Scientist: The target is a 2'-5' RNA ligase family protein from Balneolaceae.

Target sequence: MIMNQLYFIALIPPEPLKDQIQDIKLEVKEKFGSSHSLNAPPHITLLSPFRMDEEQEDQLDSLLEVFAQGFEPFEVQLKNFSTFPPRVVFIDVMKSTELQNLQQKLEDTARSRSEMFAYNYHEREYHPHVALAFKDLSKSNFYKAWDAFKDREFEEQFTADQLYLLKHDGEQWKVINNYNLS

Starting binder: MFTEEDKKIVKNFLKKFAYKYLDDEEIFELFDLFNNGEIKELLELLKEYIKDYDEEDLDEFDKKIKELFKKL

This is the structural model for those sequences.
Amino acid sequence: MIMNQLYFIALIPPEPLKDQIQDIKLEVKEKFGSSHSLNAPPHITLLSPFRMDEEQEDQLDSLLEVFAQGFEPFEVQLKNFSTFPPRVVFIDVMKSTELQNLQQKLEDTARSRSEMFAYNYHEREYHPHVALAFKDLSKSNFYKAWDAFKDREFEEQFTADQLYLLKHDGEQWKVINNYNLS
Amino acid sequence: MFTEEDKKIVKNFLKKFAYKYLDDEEIFELFDLFNNGEIKELLELLKEYIKDYDEEDLDEFDKKIKELFKKL
Repeated sequence: MIMNQLYFIALIPPEPLKDQIQDIKLEVKEKFGSSHSLNAPPHITLLSPFRMDEEQEDQLDSLLEVFAQGFEPFEVQLKNFSTFPPRVVFIDVMKSTELQNLQQKLEDTARSRSEMFAYNYHEREYHPHVALAFKDLSKSNFYKAWDAFKDREFEEQFTADQLYLLKHDGEQWKVINNYNLS
Repeated sequence: MFTEEDKKIVKNFLKKFAYKYLDDEEIFELFDLFNNGEIKELLELLKEYIKDYDEEDLDEFDKKIKELFKKL
């Protein structure tokens, strides 16, 4: 039976940083009415959502395990808040050669395996971020949220040492596996 | 109801609009509808996204897409 499901691939900050970001998402829900970001753990997307036949999950696991071994762990810096006006509020992630290279190679891999990844839109320029509000944030609440976040300081870092595979269960994105860098 | 030329117009607009303004999940949602041939639903959803933008931004995204909204 062919079962197309939804997946994406990301970095996930470790505790306690993950809980700190989750608390910010809850603040966004309480103050600005946007809760869609709570349908996934805090994350930095590496490969945007794609459809795949569920029967290929074992092959995907093998591919990602080998892929991840080709990269060394690296530092990720989160610095302050930014937006894609007037819809998206996020924690900004500082670009780095390591993060850019990891993302580009993962996307190249997905494009080369089109029989597995139903991934058929052109990549925009990669802008790493941790989404706090999108999709269900009204324009008026966007400006209220940005007013609250624009001067707020947030500086944290973590070692990215794993890739995470997430799968949509019809309600939420759940981590279903992780793969060690090197 | 929607021709192959209409679909080309929609795809070009999606690239200009969605890549500039939307988060990864929203971009996926729009392109998933396009790839499944759900052009009417796609245009209805896109119309909701466009409401958040000033008229001058819409003018950057081609008069051709505005004509397609009239087919809804």

Colleague: All the structures and binding effects here come from computation, not measurement.

Scientist: The first design swaps the binder's loop tyrosine, p.Tyr53Phe. What does it rest on?

Colleague: Target Pro86 and Arg87. The swap is predicted to be harmless, and the baseline stays. Phenylalanine keeps both contacts, so the hydroxyl seems dispensable here, though binder Asp52 loses its salt bridge to Arg87.

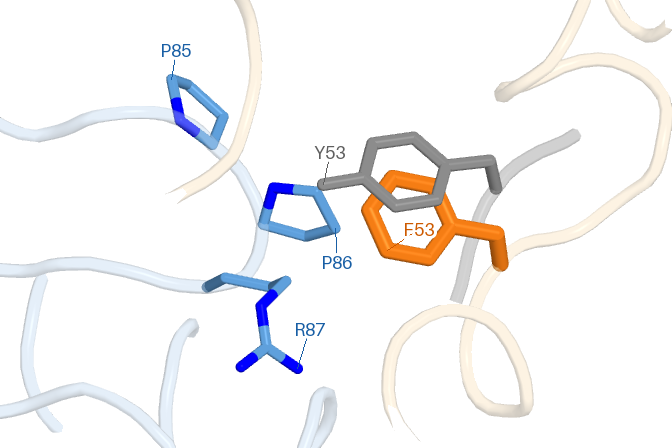
p.Tyr53Phe near target Pro85, Pro86 and Arg87, with the old side chain gray, the new one orange and target residues blue. Dashes in these pictures mark polar contacts in a single prediction; some don't hold up in repeat predictions, and the text doesn't count them.

Scientist: What about p.Tyr19Leu, in helix 1?

Colleague: Tyr19 lies against target His122 and Arg124, and its backbone hydrogen-bonds to Arg124. Predicted affinity hardly moves, so tyrosine stays. Leucine gives up His122 but keeps both Arg124 contacts, which may matter more than the ring.

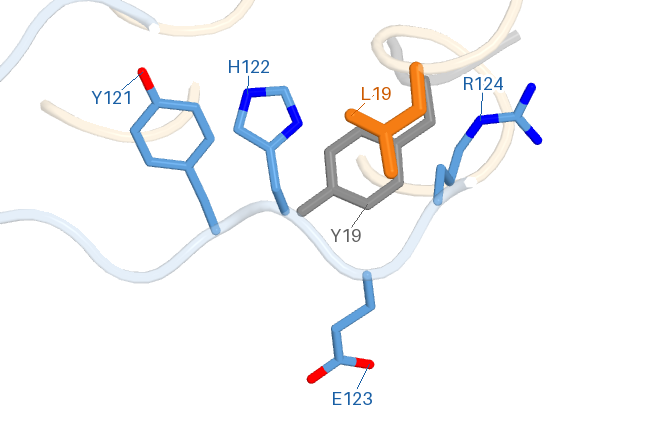
p.Tyr19Leu beside target Tyr121, His122, Glu123 and Arg124.

Scientist: And p.Glu29Ile, in helix 2?

Colleague: Glu29 forms a salt bridge with target Lys135. This design is inferior by the score and is dropped. Isoleucine only grazes the lysine, and the lost charge pairing is the likely cost.

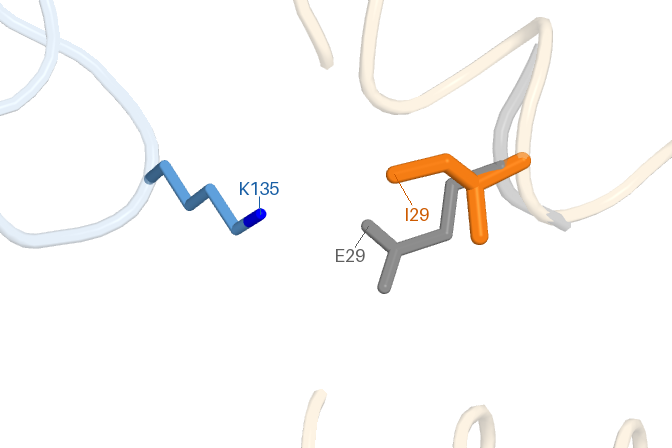
p.Glu29Ile with target Lys135.

Scientist: How does p.Glu25Phe fare in the same helix?

Colleague: Glu25 hydrogen-bonds to target His36 and leans on it and Phe134. No real change in affinity is expected, and the baseline holds. The ring instead meets target Phe8, His43, Pro49 and Trp173, perhaps trading a polar contact for hydrophobic packing of similar worth.

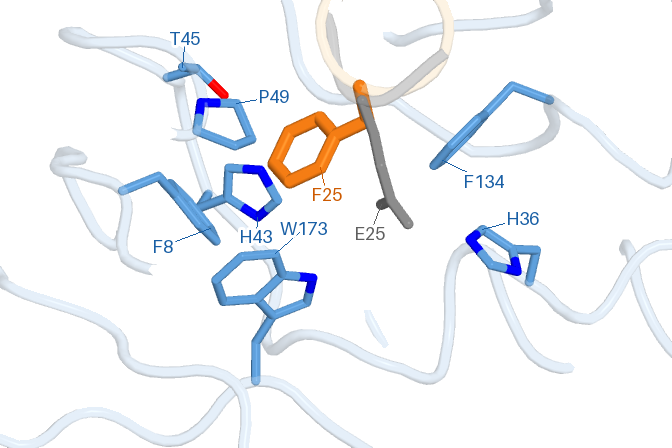
p.Glu25Phe among target Phe8, His36, His43, Thr45, Pro49, Phe134 and Trp173.

Scientist: Next door, what happens with p.Glu26Trp?

Colleague: Glu26 makes a salt bridge to target Arg87, sits against Phe134 and Lys135, and hydrogen-bonds to the Lys135 backbone. The swap is expected to reduce affinity sharply and is discarded. Tryptophan touches Arg87 and Lys135 but makes neither polar bond, and binder Tyr49 comes off Arg87. Bulk apparently cannot replace the carboxylate.

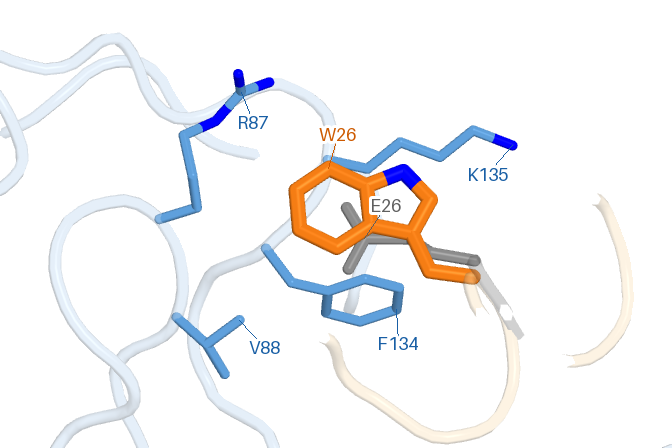
p.Glu26Trp with target Arg87, Val88, Phe134 and Lys135.

Scientist: Then p.Glu26Lys, reversing the charge that faces target Arg87?

Colleague: That is predicted to be very harmful, so glutamate remains. No reliable bound structure emerges, leaving no contacts to read. Repulsion from target Arg87 and Lys135 plausibly compounds the loss of the acid.

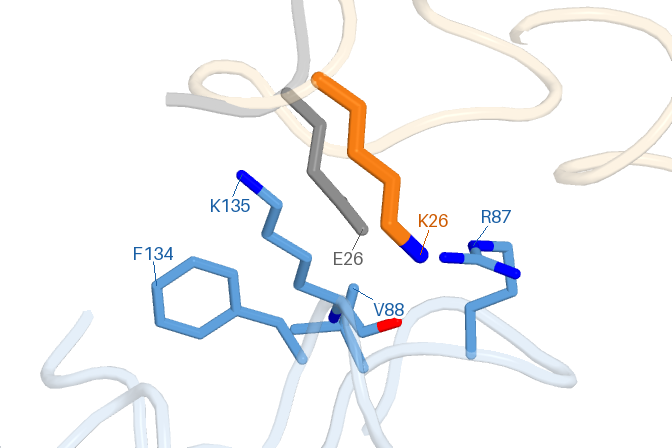
p.Glu26Lys overlaid on the baseline's pose, with target Arg87, Val88, Phe134 and Lys135.

Scientist: What does p.Glu26Phe do in place of those same contacts?

Colleague: It is inferior by the score, though less drastically, and is not kept. The ring touches only target Lys135, again without the polar bonds. Binder Tyr49 gains contacts with target Arg87 and Lys135, which might soften the loss.

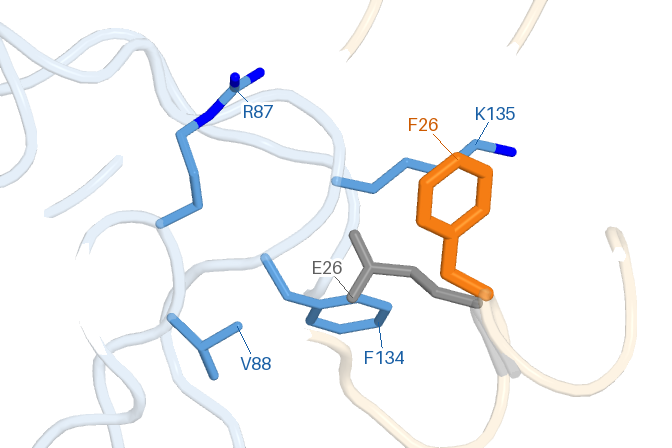
p.Glu26Phe beside target Arg87, Val88, Phe134 and Lys135.

Scientist: Further along helix 2, how about p.Asn35Glu?

Colleague: Asn35 hydrogen-bonds to target Asn120. The swap is predicted to be neutral, leaving the baseline unchanged. Glutamate scarcely reaches Asn120, suggesting that this bond contributes little.

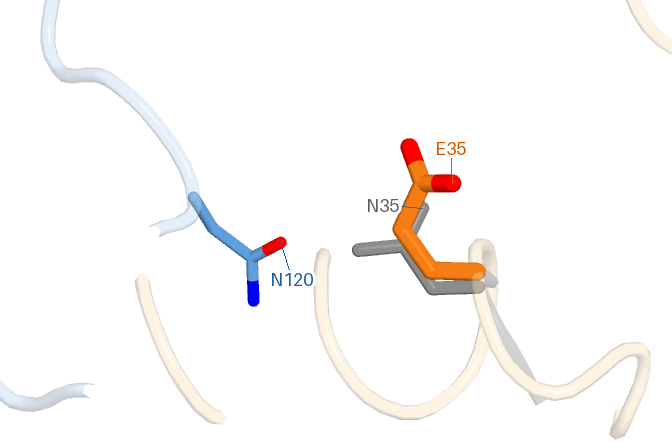
p.Asn35Glu with target Asn120.

Scientist: Back in helix 1, what comes of p.Tyr21Lys?

Colleague: Tyr21 only brushes target Phe84, Pro85, Arg87 and Val88. The swap is expected to enhance affinity, and this design becomes the baseline. Lysine hydrogen-bonds to the Pro85 backbone, while binder Asp57 gains a salt bridge to target Lys139, although binder Asp52 and Tyr53 lose contacts with Arg87. A flexible donor probably suits that backbone carbonyl better than a loosely placed ring.

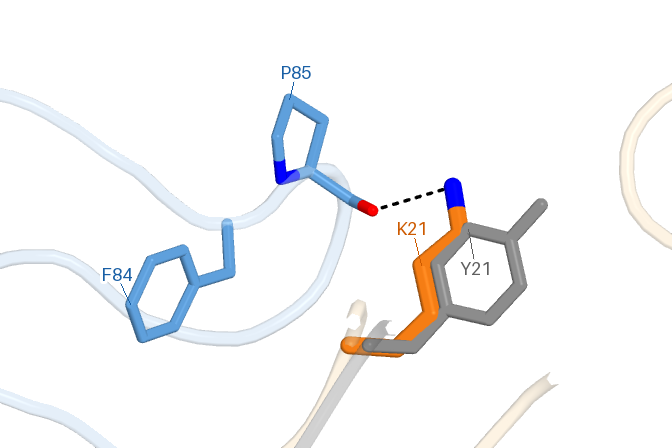
p.Tyr21Lys near target Phe84 and Pro85.

Scientist: With Lys21 in place, what about p.Tyr49Glu in helix 3?

Colleague: Tyr49 packs against target Arg87 and hydrogen-bonds to it through the backbone. By the score this design is far inferior, so tyrosine stays. Glutamate does form a salt bridge with Arg87, but both earlier contacts disappear. The ring likely supports the arginine in a way another charge cannot.

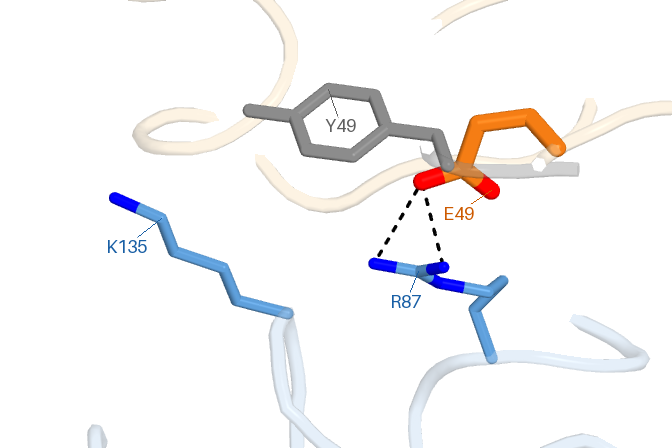
p.Tyr49Glu with target Arg87 and Lys135.

Scientist: And a small side chain, p.Glu26Ala?

Colleague: Glu26 still engages target Arg87, Phe134 and Lys135. A large drop in affinity is expected, and the swap is set aside. Alanine holds no stable contact, and binder Lys21 and Asp23 lose their hydrogen bonds to target Pro85 and His129. So crowding alone seems unable to explain this position: the acid itself appears to matter.

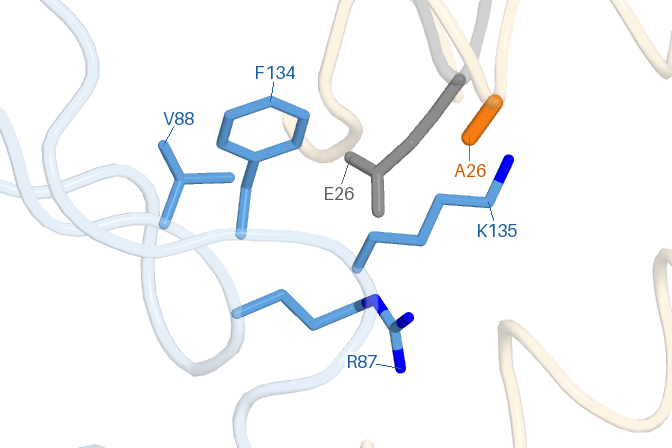
p.Glu26Ala with target Arg87, Val88, Phe134 and Lys135.

Scientist: Does p.Glu26Tyr differ, with a hydroxyl where the acid meets target Arg87 and Lys135?

Colleague: It too is predicted to be severely harmful, and the baseline stands. The complex cannot be modelled with confidence, so contacts don't explain why it fares worse than phenylalanine. The missing carboxylate is the common thread.

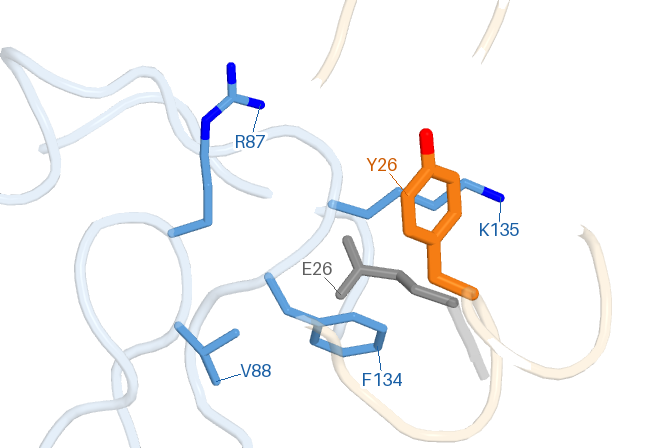
p.Glu26Tyr near target Arg87, Val88, Phe134 and Lys135.

Scientist: What about p.Asp32Met, in helix 2?

Colleague: Asp32 lies against target Arg51 and forms a salt bridge with it. The swap is expected to reduce affinity greatly and is rejected. Methionine hardly contacts Arg51, and binder Phe28 loses that arginine too. The charge pair may hold Arg51 where the ring can pack against it.

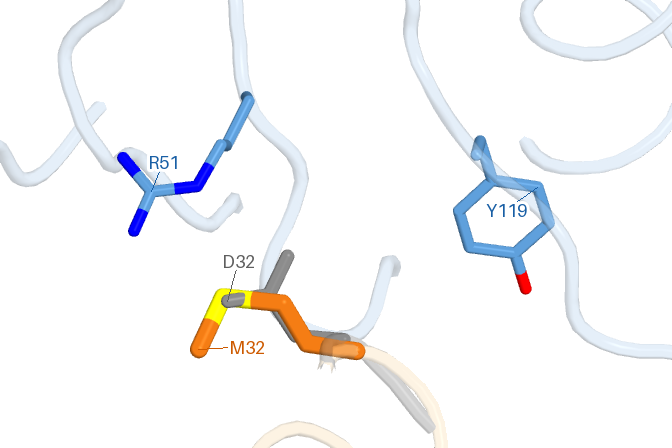
p.Asp32Met with target Arg51 and Tyr119.

Scientist: How does p.Leu22Phe do, in the loop after helix 1?

Colleague: In the baseline, Leu22 rests on target Arg87. The swap is predicted to be helpful and joins Lys21 in a new baseline. Phenylalanine keeps that contact and makes a backbone hydrogen bond to target Arg124. Binder Asp24 gains a hydrogen bond to target Thr45, and binder Glu25 a salt bridge to Lys135. A flat ring may fit the arginine better and settle the neighbouring acids.

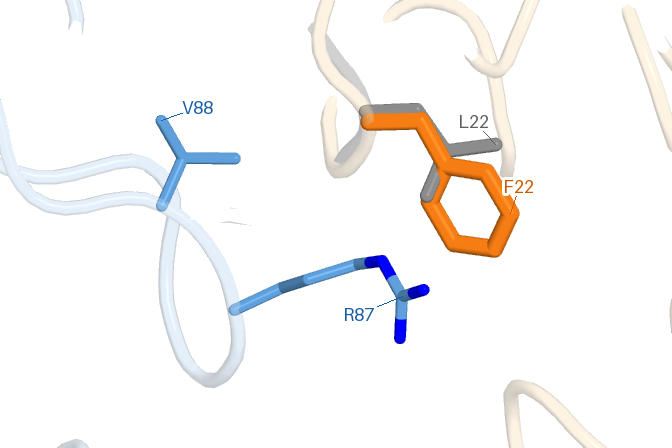
p.Leu22Phe beside target Arg87 and Val88.

Scientist: And p.Asp23Glu, in the same loop?

Colleague: Asp23 hydrogen-bonds to target His129 and touches Phe134. The designs are about level by the score, so aspartate stays. Glutamate keeps both contacts and adds packing against His129, while binder Asp24 shifts from target Thr45 to Ser48. Either acid seems to fit.

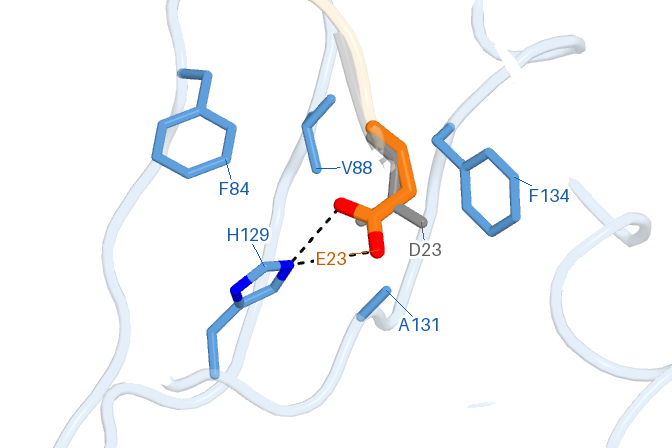
p.Asp23Glu among target Phe84, Val88, His129, Ala131 and Phe134.

Scientist: Which design is best overall?

Colleague: The one carrying p.Tyr21Lys and p.Leu22Phe. It is far superior to the start by the score, with a confidently predicted interface.

Final binder: MFTEEDKKIVKNFLKKFAYKKFDDEEIFELFDLFNNGEIKELLELLKEYIKDYDEEDLDEFDKKIKELFKKL

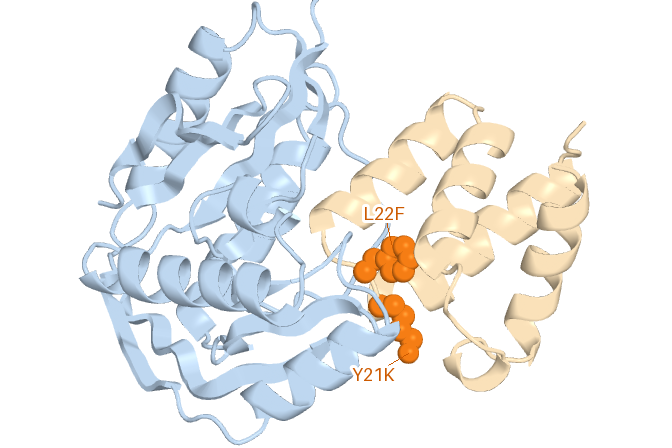
The whole final complex, with the target pale blue, the binder pale orange and side chains that differ from the start as orange spheres.

Scientist: So what does this target want from a binder?

Colleague: The predictions favor acids along helix 2 facing the target's basic residues: Glu26 at Arg87, Asp32 at Arg51 and Glu29 at Lys135. They also favor rings at binder positions 22 and 49 against target Arg87, and lysine at 21 reaching the target's Pro85 backbone. Binder Asp24 at target Arg124, Phe28 on target Leu6, Pro49 and Arg51, and the loop aspartates around target Lys139 also make contact, but their positions go untested.

Binder positions 19, 23, 25, 35 and 53 each tolerate the one swap tried, without predicted gain. The predictions argue against replacing Glu26, putting hydrophobic side chains in place of Glu29 or Asp32, or trading the Tyr49 ring for an acid, even one that forms a salt bridge.